The target was a bacterial DUF2853 domain-containing protein.

Target sequence: MSKKQEKIELYSGVIAKMGKKVNDDLLASAVNACGPSIYKRDAELVSSSDKTELDRVKQNFLQKRLASKLSEDKLDAEIQKVCDQFGSSNRNKYRAVFYYLLAENMGVKIP

Starting nanobody, numbered sequentially along the chain: DVQLVESGGGLVQPGGSLRLSCAASESISKFKTMAWYRQGPGEQRELVAVIVGQRTIFYADSVKGRFTISRDNAKNMVYLLMSNLRPEDTAVYYCNRNPDNPWGQGTQVTVSS

Folding the sequences together gives this model.
């Protein structure tokens, strides 16, 4: 089993533990959007207490990759919704799962 | 859709053990994710354990260290080994591949002295 597939299984389990049906195509797209960051310990995670990190998610993923036209306030609300879905005590907010939940909540595909 | 048939429940004393079994109507090797859920009296159904592939496993905090999920794709079975059972584990237990798939009848586990 490839290292990419090991990560996909890990992320699938995280999503399933949230009580959700896992959308395999969306997860594959989210993993592709993360690129090689999934293999780097610090880059694999999103720190929800780090505003600079959350702003990069907003700018690089939501505004650039998804080409979202939502206002900054609405994008910040979407990011906060995902932080809440993980829970404040969760120390493993994987970037791929974060991207997955953003796209799912917004009802969009990840190009 | 896959039909699931749960079995192995029963009445057991606190501290006891049970092994639950889940038989599926079609090959579970097609499904990456299999999971166990439970619903206690007056409660909503909650996730207990999930297995993705053969080795990626997550547990609810309330059962971590006491329950073990496993799957046997060759026998088309999913298992939940429950040990050190407590009264709060009393529930109907269900297996499923995801929450949108139809639920089976479940199997009742009752833990009382």

All structures and binding outcomes here are predictions, and none has been checked by experiment.

The first mutant carried V50->T in the nanobody's CDR2, where valine had rested against A16 on a target helix. Its predicted affinity was far lower than that of the starting design, which remained the current lead. The mutant had no reliable bound pose. Threonine is shaped much like valine but trades a methyl for a hydroxyl, and burying that polar group beside an alanine was probably costly.

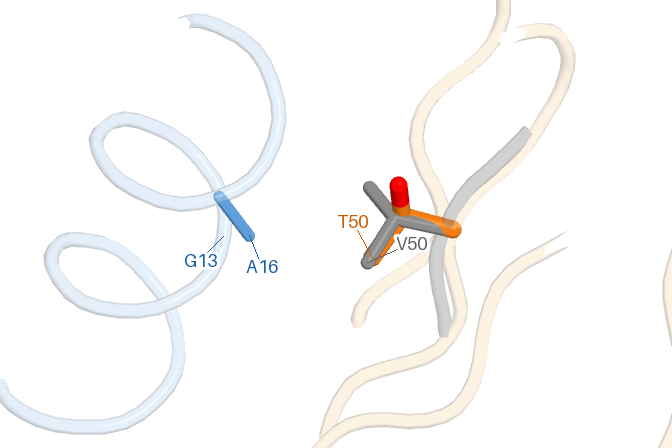
V50->T overlaid on the earlier pose near target G13 and A16, with the old side chain gray, the new one orange and target residues blue. The close-ups each come from a single predicted structure, whose polar contacts are dashed; some don't hold up in repeat predictions, and the text doesn't count them.

F58->V, also in CDR2, replaced a ring that lay across the target's G13, V14 and K17. This mutant scored far below the current lead and could not be placed on the target with confidence. A glycine leaves a shallow hollow on the face of a helix, and valine may have been too short to cover the one at G13.

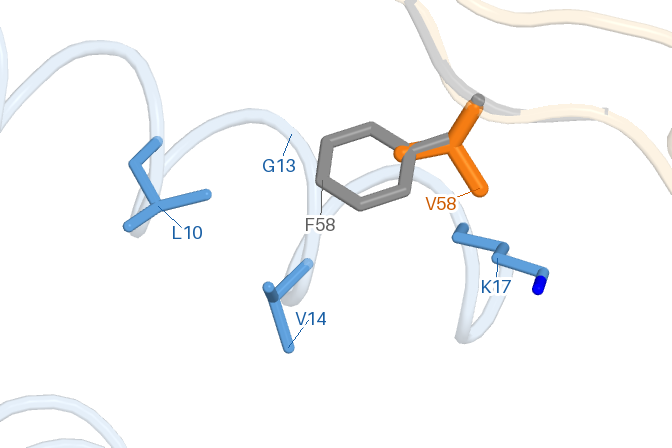
F58->V overlaid on the earlier pose, with target L10, G13, V14 and K17.

F58->Y added a hydroxyl to the same ring over target G13, V14 and K17. It came out far behind in the prediction, with no dependable binding geometry. The largely nonpolar patch may have offered neither room nor a hydrogen-bond partner for the extra group.

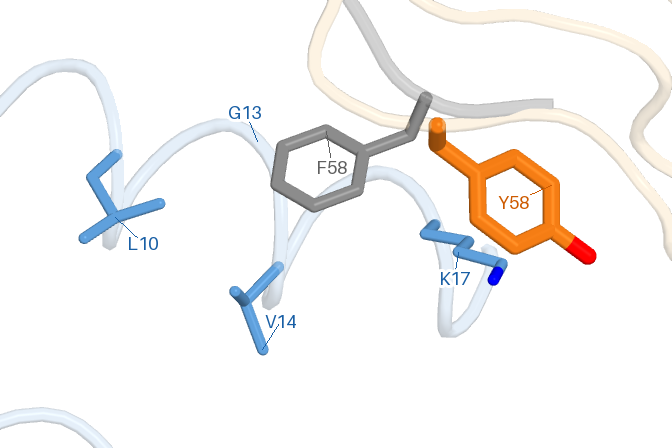
F58->Y superimposed on the earlier pose beside target L10, G13, V14 and K17.

Next door in CDR2, Y59->L changed a residue whose backbone formed a hydrogen bond with the target's K17. Predicted affinity fell far below that of the current lead, and the mutant's position on the target was uncertain. Leucine has the same backbone groups, so the contact alone did not explain this. The tyrosine ring may have helped hold this stretch of the nanobody in shape.

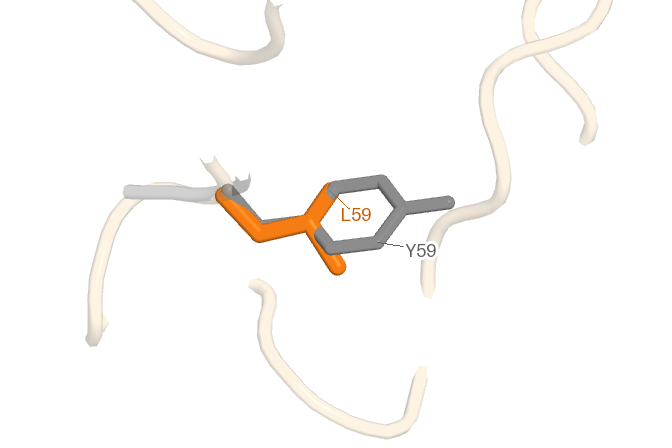
Y59->L overlaid on the earlier pose, with no target residue near enough to be drawn.

T56->M altered a CDR2 threonine that both leaned on the target's E9 and made a hydrogen bond to it. The mutant scored far below the current lead. No trustworthy complex emerged, plausibly because methionine put a long, greasy chain beside a carboxylate and removed the hydroxyl that could pair with it.

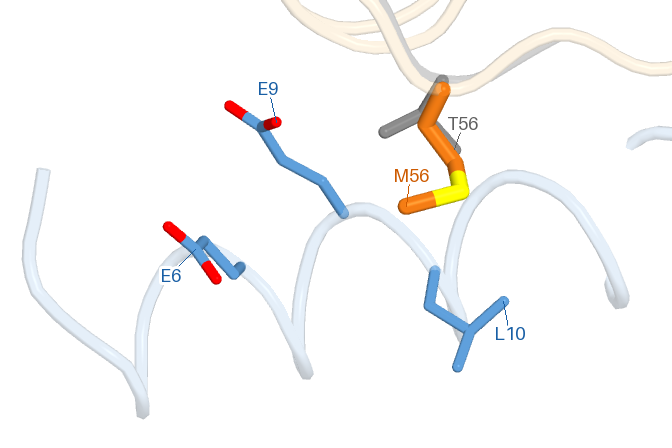
T56->M with target E6, E9 and L10.

In CDR1, T33->L replaced a threonine that only grazed the target's A16. This mutant came out ahead in the prediction and became the current lead. L33 now sat firmly against A16, although the nanobody's V52 lost its contact with target S12. The longer, nonpolar leucine probably closed a gap over the alanine's methyl group, gaining more than was given up at S12.

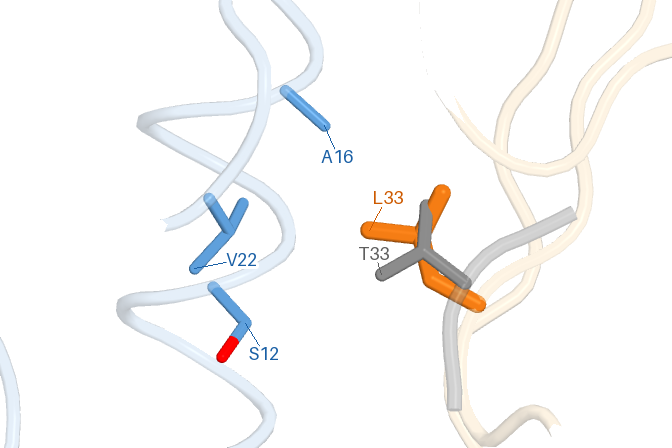
T33->L with target S12, A16 and V22.

With L33 in place, R55->T changed a CDR2 arginine that had no persistent contact with the target. Predicted affinity was lower, so the current lead kept its arginine. Threonine made no lasting contact either, leaving the drop without a direct explanation. Weaker long-range attraction to acidic target residues such as E6, or a change in the loop's shape, might have contributed.

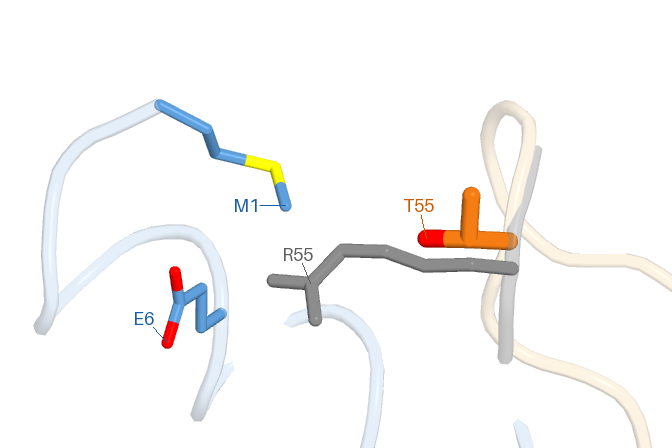
R55->T with target M1 and E6.

T56->I returned to the CDR2 threonine, which in the current lead rested against target E9 without a steady hydrogen bond. The mutant fell far behind in the prediction and lacked a convincing pose. Isoleucine keeps threonine's branching next to the backbone, so that shape alone was apparently not enough. As with methionine, a larger nonpolar group seemed a poor neighbor for the glutamate.

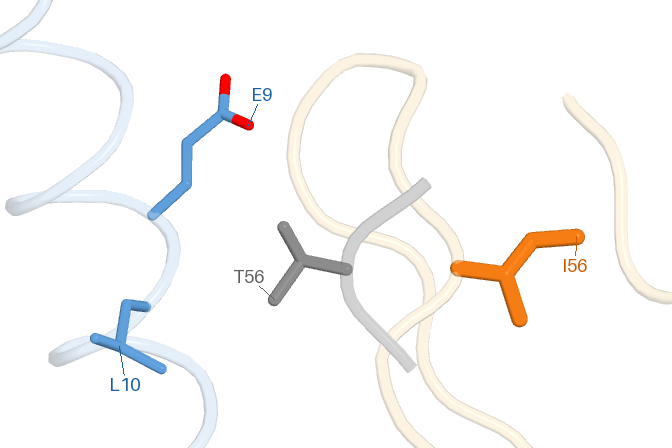
T56->I with target E9 and L10.

In CDR3, N98->P replaced an asparagine that lay against K21, in a loop of the target. It scored far below the current lead, and its binding mode was unresolved. Proline removes both the side-chain amide and the backbone NH, and a second proline directly before the nanobody's P99 could have distorted CDR3.

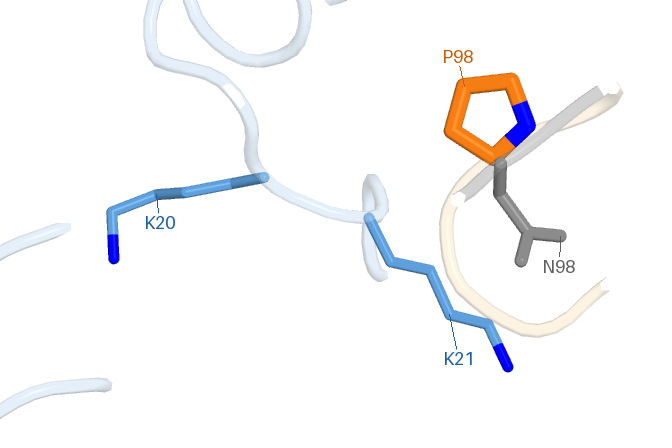
N98->P overlaid on the earlier pose near target K20 and K21.

G53->A added a methyl group to a CDR2 glycine that just brushed the target's E9. The prediction put this mutant far behind, with no well-defined complex. Glycine can adopt backbone angles that are strained for other residues, so alanine may have disturbed the turn between the nanobody's V52 and T56, or simply crowded E9.

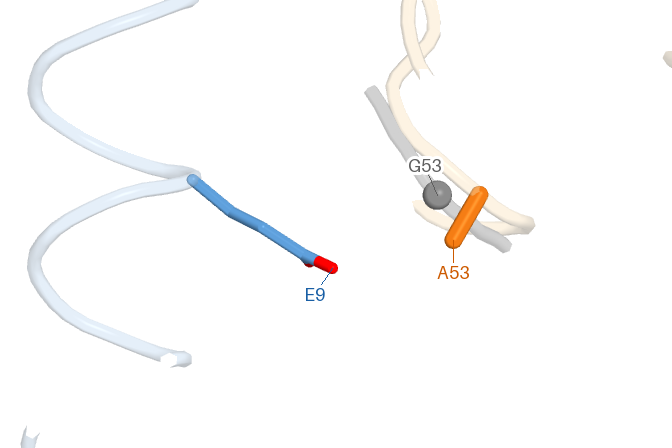
G53->A superimposed on the earlier pose next to target E9.

N98->S put a smaller polar residue in place of the CDR3 asparagine that met target K21. Its predicted affinity was far lower than the current lead's, and it could not be positioned reliably. Since serine does not impose proline's backbone restraints, the two results together suggested that asparagine's own reach or amide mattered, either against K21 or in shaping CDR3.

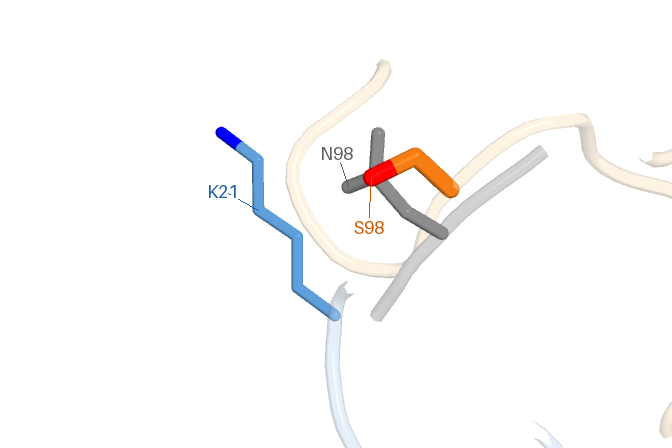
N98->S with target K21.

F58->I replaced the CDR2 ring, which in the current lead touched target L10 as well as G13, V14 and K17. The mutant scored far above the current lead and took its place, carrying L33 and I58 forward. Isoleucine kept the contacts with G13, V14 and K17 but gave up L10. Around it, the nanobody's framework residue L47 gained a contact with target A16, its V50 shifted from A16 to G13, and its V52 regained S12.

A compact aliphatic side chain probably let the whole surface settle more snugly on the helix. Isoleucine reaches one carbon further than valine and is less bulky than tyrosine, which could account for their different outcomes. Those two were tried before L33 was introduced, however, so the comparison was not exact.

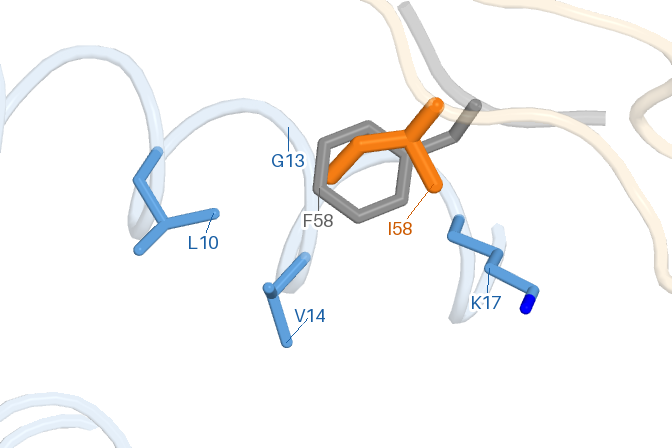
F58->I with target L10, G13, V14 and K17.

V52->F enlarged a CDR2 valine that nestled against the target's E9 and S12. This mutant came out far behind the current lead in the prediction, and no credible pose was found. Valine already reached the helix, so a rigid ring probably did not fit without pushing neighboring contacts apart.

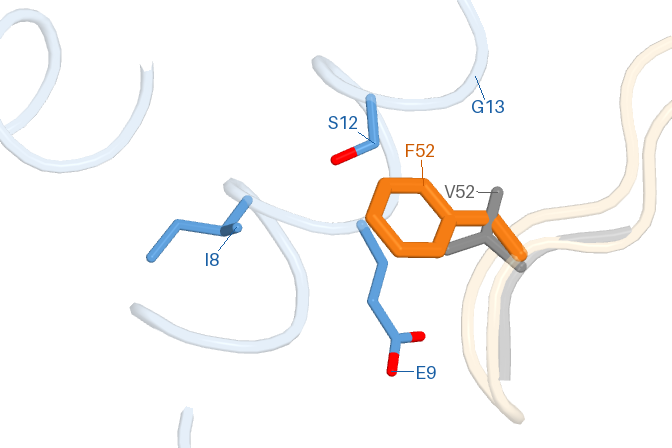
V52->F overlaid on the earlier pose, with target I8, E9, S12 and G13.

T56->L replaced the CDR2 threonine, which in the current lead was once again hydrogen-bonded to target E9 as well as resting on it. Predicted affinity was far lower, and the bound arrangement was uncertain. Methionine, isoleucine and leucine had now fared alike despite their different shapes. This pointed to a need for a small polar residue beside E9, though it did not separate the effect of size from that of the hydroxyl.

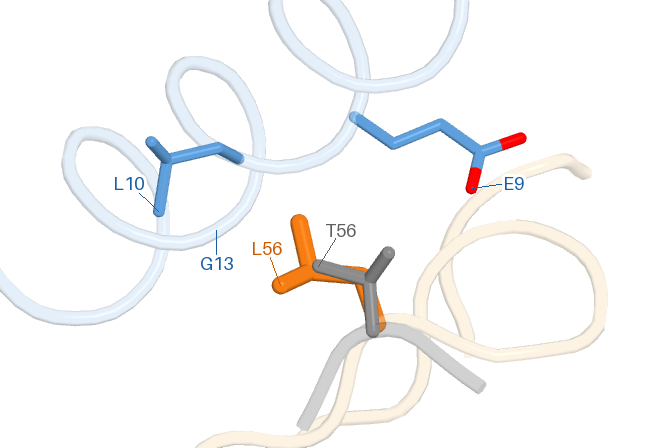
T56->L with target E9, L10 and G13.

In CDR3, P99->T replaced a proline that sat against the target's K20 and K21. The mutant scored far below the current lead. T99 made only glancing contact with K21 and none with K20, while the nanobody's V52 lost its hold on target S12. Proline's ring had probably both stiffened CDR3 and offered a nonpolar surface to the lysines, and its loss seemed to unsettle the fit further away too.

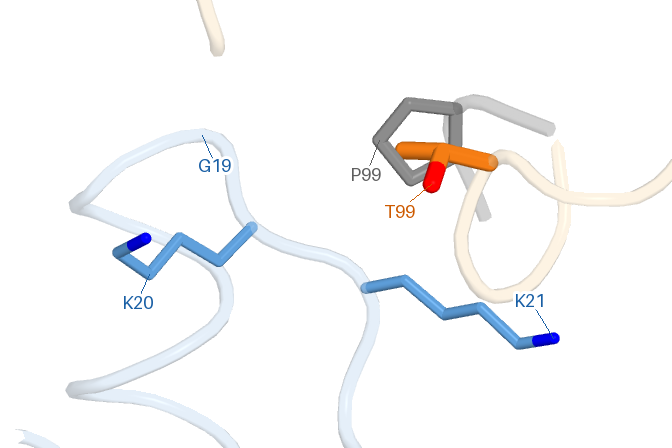
P99->T with target G19, K20 and K21.

K32->H changed a CDR1 lysine that made only slight contact with the target's Q5. It came out far behind in the prediction and yielded no reliable complex. Such a faint contact did not account for so large a drop. Losing a positive charge in the vicinity of target D24, or reshaping the loop next to the nanobody's L33, were possible causes.

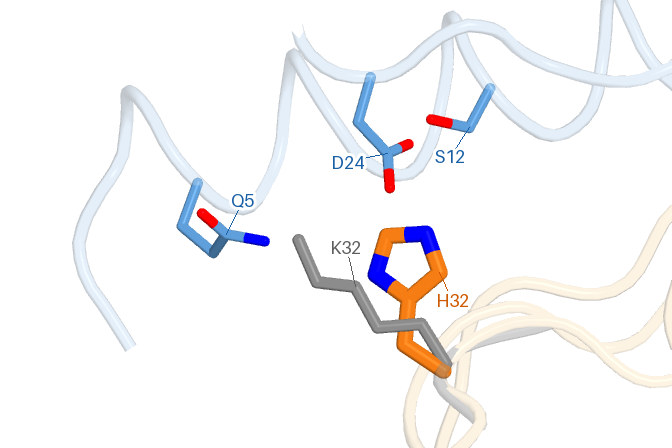
K32->H with target Q5, S12 and D24.

The best design overall was T33->L + F58->I. It scored far above the starting nanobody, and its interface was predicted with confidence.

Final sequence: DVQLVESGGGLVQPGGSLRLSCAASESISKFKLMAWYRQGPGEQRELVAVIVGQRTIIYADSVKGRFTISRDNAKNMVYLLMSNLRPEDTAVYYCNRNPDNPWGQGTQVTVSS

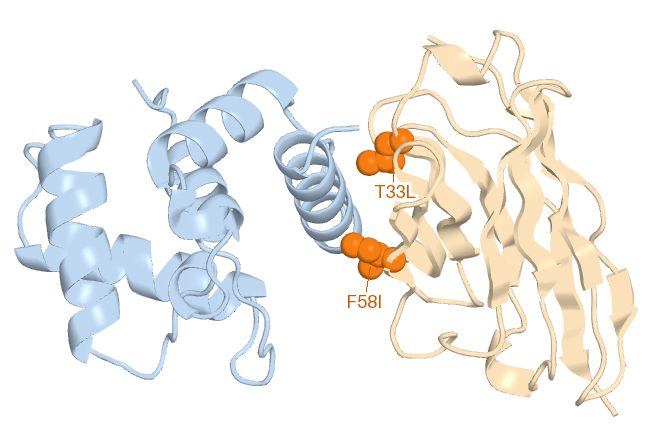
The final complex, with the target pale blue, the nanobody pale orange and the side chains that differ from the start shown as orange spheres.

For this target, the predictions favored closely fitted aliphatic side chains over the helix face formed by S12, G13, V14 and A16. On the nanobody, that meant leucine at 33 against A16, isoleucine at 58 across G13, V14 and K17, and valines at 50 and 52, supported by framework L47. Fit appeared to count for more than bulk, since valine and tyrosine at 58, phenylalanine at 52 and the polar threonine at 50 all lowered predicted affinity sharply.

Charged target residues bordered this patch. Target E9 was best served by the small, hydrogen-bonding T56 rather than a larger hydrophobic residue. In the final model, target K17 made a hydrogen bond with the backbone of the nanobody's Y59 and a salt bridge with its D61, while also lying near the like-charged K64, which was never varied. The target's K20 and K21 loop was met by the nanobody's N98, P99 and D100, with asparagine and proline preferred to the replacements tried. The predictions also favored keeping the nanobody's K32, G53, R55 and Y59, whose side chains could not be assumed dispensable just because they made little direct contact.